User: The target is a carboxymuconolactone decarboxylase family protein: MGVPIDYVRIEPGIGQALGALHTYVRKTALDPRLLHLIDIRVSQINGCAYCLDLHCEEARRDGEAQQRLDVLAAWWETELFTPTEQAALRFAEHVTRIPTDKGTDESYAQLKELFSDQEIVQLLGAVIDINAWNRLAITTSRQPKRRNTAGS

The starting minibinder is: DDDDDDGDDDDAEIRRALRAALRNNVPELSAAVVEELVDMAMFMFRRFDEEEIAQFVRYMIKRYREKGLIDVDDLEETQDRAVAIVLAGYRVSQ

Modelled complex:
Amino acid sequence: MGVPIDYVRIEPGIGQALGALHTYVRKTALDPRLLHLIDIRVSQINGCAYCLDLHCEEARRDGEAQQRLDVLAAWWETELFTPTEQAALRFAEHVTRIPTDKGTDESYAQLKELFSDQEIVQLLGAVIDINAWNRLAITTSRQPKRRNTAGS
Amino acid sequence: DDDDDDGDDDDAEIRRALRAALRNNVPELSAAVVEELVDMAMFMFRRFDEEEIAQFVRYMIKRYREKGLIDVDDLEETQDRAVAIVLAGYRVSQ
């Protein structure tokens, strides 16, 4: 597990700064359902349990199908995601793995066919946002809250 | 006709109540500062506990004064009023 440091008490400013980035992303015209998929997929790649729990719950609350969440980690193997979603997910993976993924002109060309230049910058902001939150949560050992799963 | 955004309706109601309460009970805050604090509160409600939320709110009020966005004599008293209002909204959101 990461370093048990209470950043909220010690330096809340980093949380406020990242929160402002999150708020910017959520105020764009990007489809919130697409943003949930990006948040979840990036959190899978980085291994952030706290963020996975949070964003999967948000996606379900906004009507995302459980089947799509179940297979998101293998999105390229199925037709359950639209071409627009696939392009955004491929881009999100590339940006997340940027130290080791050289990228290709093909992935950017696909984005430009489906998104405006403004939307591409907004998508980049969304990917940067979730990567930053993943790093903060993992490094400081934030844990998913236990929930009561019995209930009806 | 109602279309299926029940979660959005609840969030909008909480947001409206927070805005009104902050404007009425922390008049030092301009409309722009209130909107920023409401945005951050709505973000915090799903991610942090009451003690953490209080710490964020106190920090934000202190920063607003440092930036010259509010003019307050008693920082802690202003922080206390803002915290109480935001935590009341948090409890409704649960």

Model: Every structure and binding outcome here comes from computation, not measurement.

User: Binder E52 touches target V8 and forms a salt bridge with R142, near the target's negative D6. Is the E52→W variant predicted to be the better binder?

Model: No, predicted far worse. Tryptophan hydrogen-bonds to target D6 and contacts Y7, V8 and R142, but the salt bridge goes, and binder F48 loses contact with R142. The large ring may disturb its neighbours' fit.

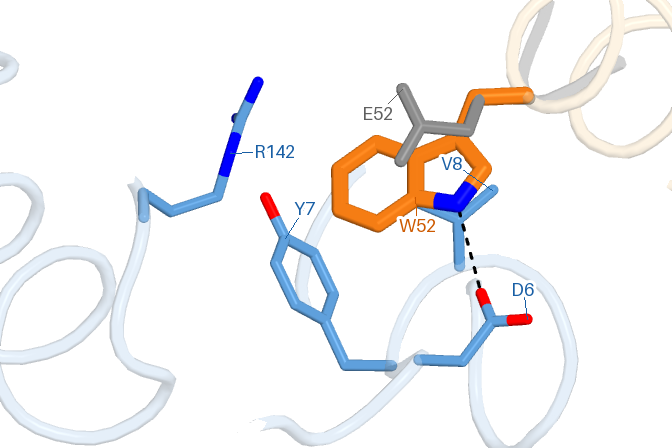
E52→W with target D6, Y7, V8 and R142, showing the old side chain in gray, the new in orange and target residues in blue. Dashes in these pictures mark polar contacts in a single prediction; the text counts only contacts that most of the models share.

User: Binder Q55 lies against target V8 and R9, hydrogen-bonding to the latter's backbone. Where does Q55→M land relative to the baseline?

Model: On par, by prediction, so Q55 stays. Methionine touches both residues without the hydrogen bond, suggesting that bond is dispensable.

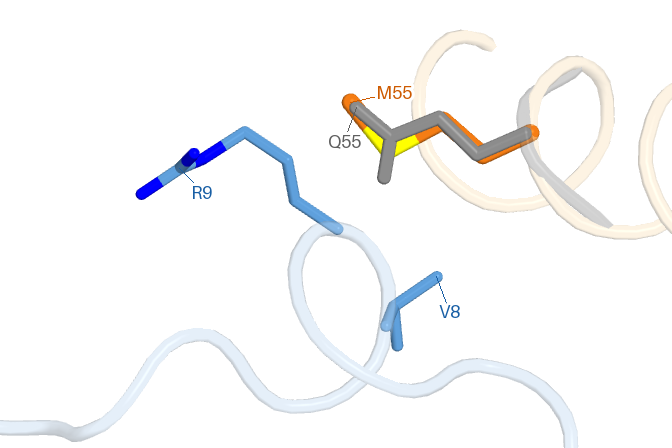
Q55→M with target V8 and R9.

User: Binder F48, in a loop, rests on target V8 and R142. Is the effect of F48→V on affinity enhancing, neutral or detrimental?

Model: Strongly detrimental, as modelled. Valine only grazes those residues, and binder F56 loses target V8 and P12. The aromatic ring probably fills space that valine cannot, steadying the adjacent helix.

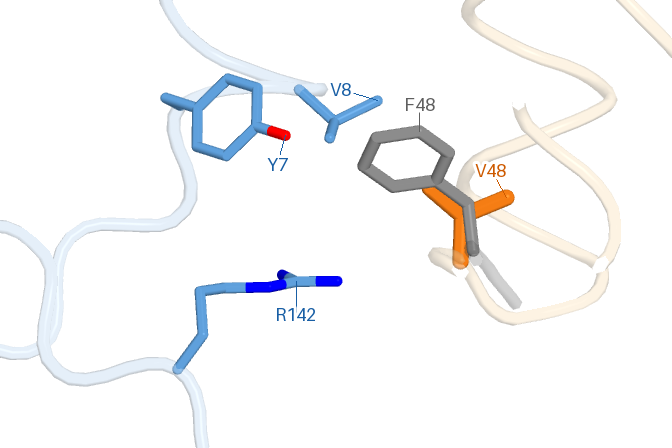
F48→V with target Y7, V8 and R142.

User: Binder R47 makes backbone hydrogen bonds with target Y50 and R142, touches L54 and pairs with E58. Does R47→S + F48→V + E52→K improve binding, or is it a liability?

Model: It's a major predicted liability. No reliable bound arrangement emerges, so the new contacts are unknown. F48→V is damaging alone and might account for the result.

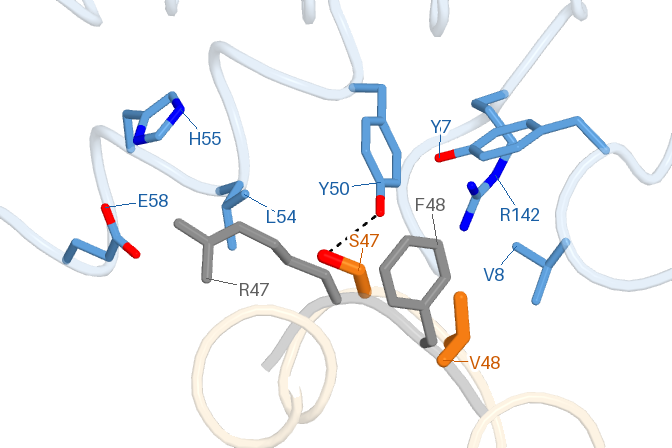
R47→S + F48→V with target Y7, V8, Y50, L54, E58 and R142.

User: Back to binder Q55, on helix 3 beside target V8 and R9. Is Q55→I predicted to bind better?

Model: Yes, predicted better, and it becomes the baseline. Isoleucine keeps target V8 and R9 and also reaches P12. Its branched, nonpolar shape seems to suit this patch better than unbranched glutamine or methionine.

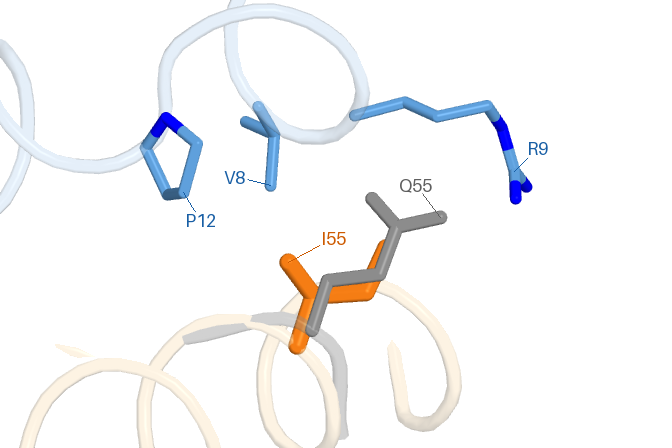
Q55→I with target V8, R9 and P12.

User: Binder N24, in helix 1, has no lasting contact with the target. Where does N24→G land?

Model: Level with the baseline in the predictions, and it isn't kept. Glycine doesn't engage the target either, which is probably why.

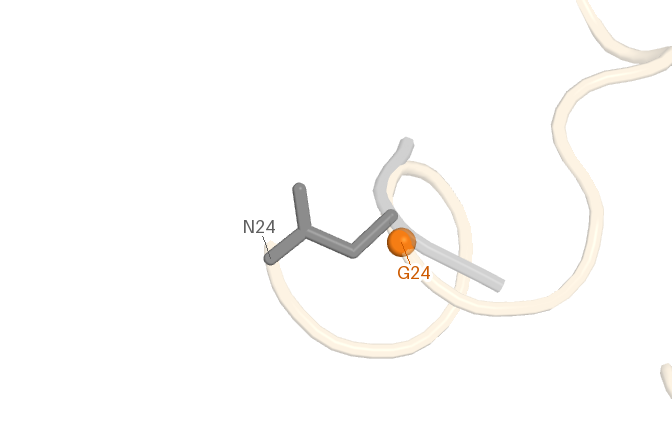
N24→G, with no target residue close enough to draw.

User: Binder D39 touches target T23 and forms a salt bridge with K27. How would you classify D39→N + R47→N + I55→V, which also alters the contacts at target E58 and R9?

Model: Detrimental to predicted affinity. The salt bridges to target K27 and E58 disappear, as do contacts with L54 and R9 and the backbone bond to R142. Lost charge pairing and shorter side chains could both contribute, but no single edit can be blamed.

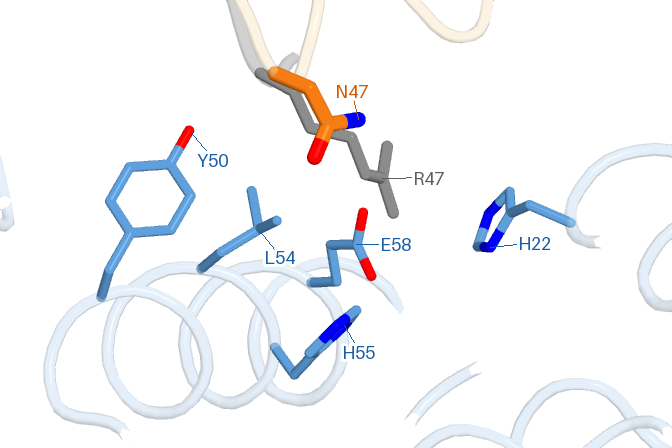
R47→N with target H22, Y50, L54, H55 and E58.

User: Binder F48 sits on target V8 and R142, binder M60 meets target Q16, and binder R63 has no regular partner. Does F48→R + M60→Q + R63→Y help or hurt?

Model: It's expected to hurt binding badly. The new arginine keeps only target V8, while the glutamine and tyrosine merely brush Q16. Binder M40, F43 and I55 also lose contacts. A positive charge near target R142 is plausibly unfavourable, though these edits aren't separated.

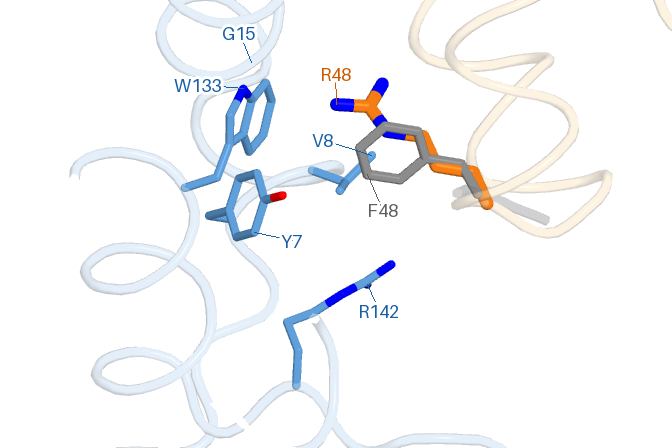
F48→R with target Y7, V8, G15, W133 and R142.

User: Binder D8, in helix 1, lies near target D62, which is also negative. Is D8→T predicted to be the better binder?

Model: No, predicted comparable, so the baseline stands. Threonine removes the like-charge pairing and hardly reaches target D62, suggesting the repulsion costs little.

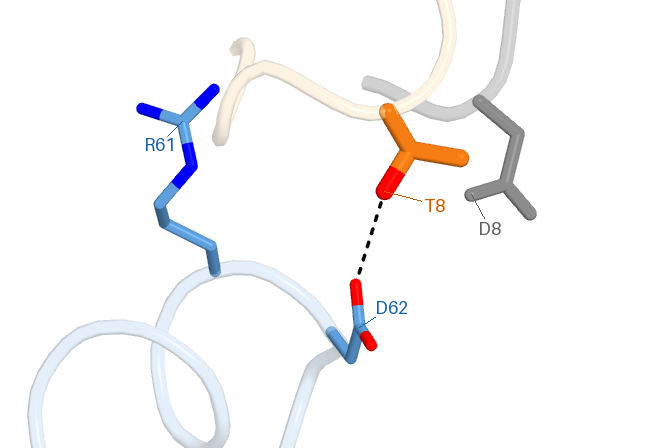
D8→T with target R61 and D62.

User: Binder Y59 covers target P12, G13 and Q16. Where does E52→Q + Y59→F + R63→K land, given that it also replaces the salt-bridge partner of target R142?

Model: On par in computed binding, and not carried forward. Phenylalanine covers the same residues, lysine has no stable partner, and glutamine keeps target V8 without the salt bridge. Neither that bridge nor the tyrosine hydroxyl appears essential, which points to bulk as the trouble with E52→W.

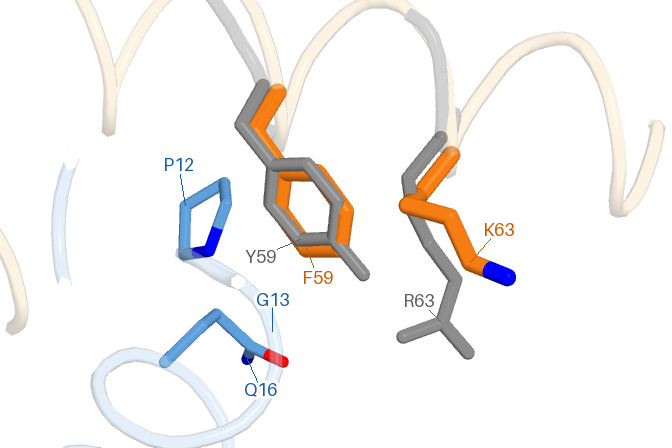
Y59→F + R63→K with target P12, G13 and Q16.

User: The binder's own D6, in a loop, makes no consistent target contact. Is D6→G enhancing, neutral or detrimental?

Model: Neutral, as predicted here, leaving the baseline unchanged. Glycine likewise stays clear of the target, so this position likely contributes little.

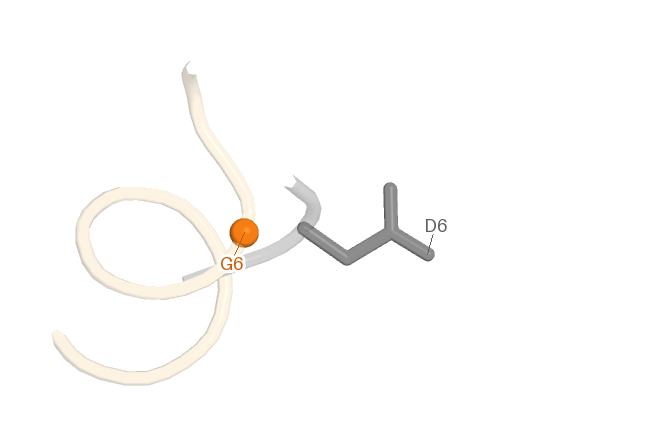
Binder D6→G, with no target residue near enough to show.

User: Binder F43 contacts target G19, H22 and W133, binder F56 contacts target V8, P12 and G15, and binder D8 is still near target D62. Does D8→T + F43→M + F56→L improve binding, or is it a liability?

Model: It improves predicted binding and becomes the baseline. Leucine keeps the same partners, threonine skims target D62, and methionine keeps G19 and H22 but leaves W133. Binder R47 now reaches target W133 and gives up its salt bridge to E58. Slimmer nonpolar side chains may settle more easily against the target's glycines. D8→T is neutral alone, which hints at the other edits without singling out either.

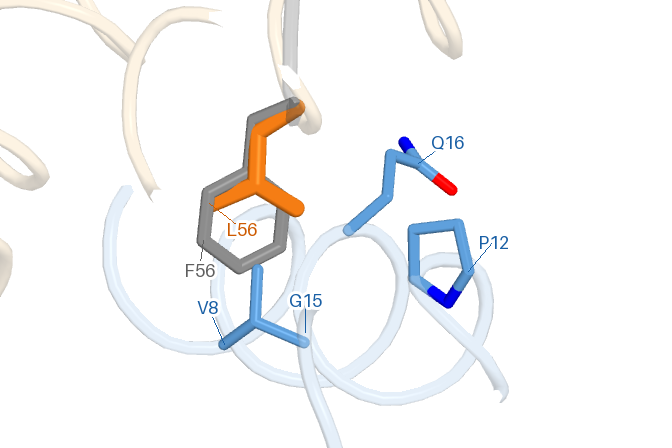
F56→L with target V8, P12, G15 and Q16.

User: Binder R47 and F48 now both touch target W133, and binder M60 still meets target Q16. Is R47→S + F48→S + M60→N predicted to bind better?

Model: No, predicted much worse. Binder S47 retains the backbone bonds and target L54, but neither serine reaches W133. Binder S48 trades its nonpolar contacts for a backbone bond to target K145, and asparagine scarcely reaches Q16. Binder M40 and L56 lose contacts too. Small polar residues probably leave this surface underfilled.

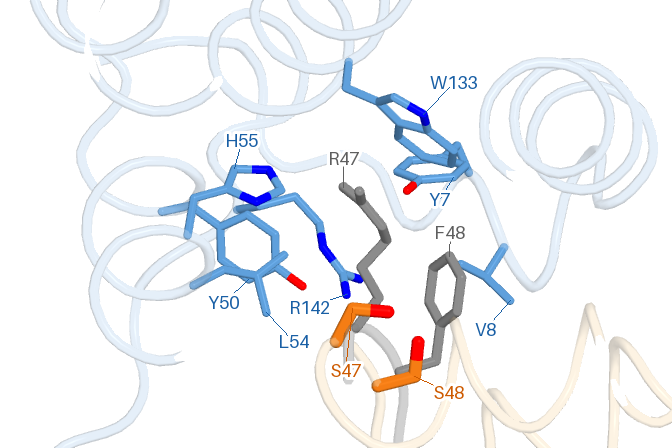
R47→S + F48→S with target V8, Y50, L54, W133 and R142.

User: Binder M43, in helix 2, rests against target G19 and H22. Where does M43→Y land relative to the baseline?

Model: Below it in predicted binding, so methionine stays. Tyrosine keeps both contacts and adds target W133, so the contacts alone don't explain the drop. A rigid ring with a polar tip may fit less comfortably than a flexible chain.

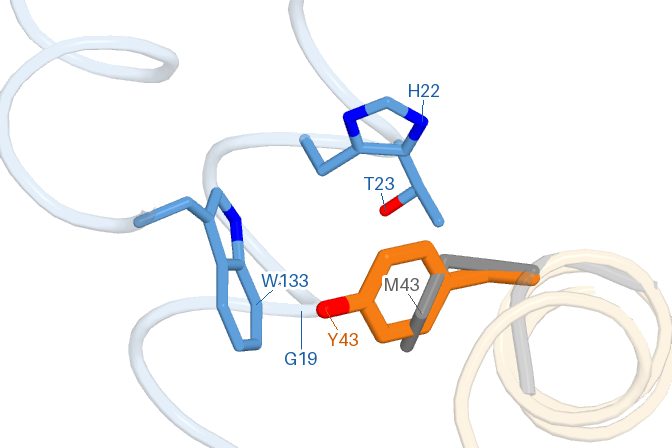
M43→Y with target G19, H22, T23 and W133.

User: Binder D6 now grazes target R61, binder D39 pairs with target K27, and binder F48 contacts target V8, W133 and R142. How would you classify D6→E + D39→R + F48→I?

Model: Highly detrimental to modelled affinity. Glutamate finds no steady partner, arginine puts a positive charge beside target K27, and isoleucine only skims Y7, V8, Y50 and R142. Binder M44 gains target W133, but binder L56 loses target V8, P12 and G15. Repulsion and the missing ring are both plausible causes.

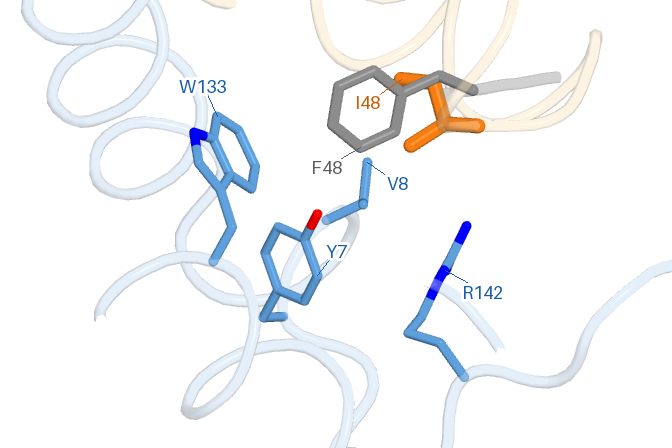
F48→I with target Y7, V8, W133 and R142.

User: Which design comes out best overall?

Model: The one carrying D8→T + F43→M + Q55→I + F56→L, which has a confidently modelled interface and is predicted to bind better than the start: DDDDDDGTDDDAEIRRALRAALRNNVPELSAAVVEELVDMAMMMFRRFDEEEIAILVRYMIKRYREKGLIDVDDLEETQDRAVAIVLAGYRVSQ

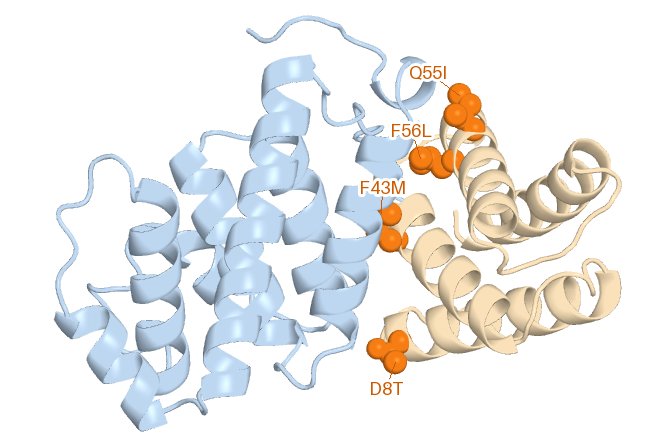
The final complex, with the target pale blue, the binder pale orange and side chains that differ from the start as orange spheres.

User: What does this target want from a binder?

Model: The predictions favour a well-fitted nonpolar face across binder helices 2 and 3, with F48 in the connecting loop against target V8, W133 and R142. Every variant replacing that phenylalanine fares far worse, though only valine is tried alone.

They also favour isoleucine at binder position 55, against target V8, R9 and P12. Methionine at binder 43, over target G19 and H22, and leucine at binder 56, over target V8, P12 and G15, are favoured in combination. Binder 59 appears to accept tyrosine or phenylalanine. Binder D39, opposite target K27, seems worth keeping along with binder R47 and M60, although that evidence comes only from combined edits.

The predictions argue against tryptophan at binder 52, tyrosine at 43, smaller or charged residues at 48 and, more tentatively, a positive charge at 39.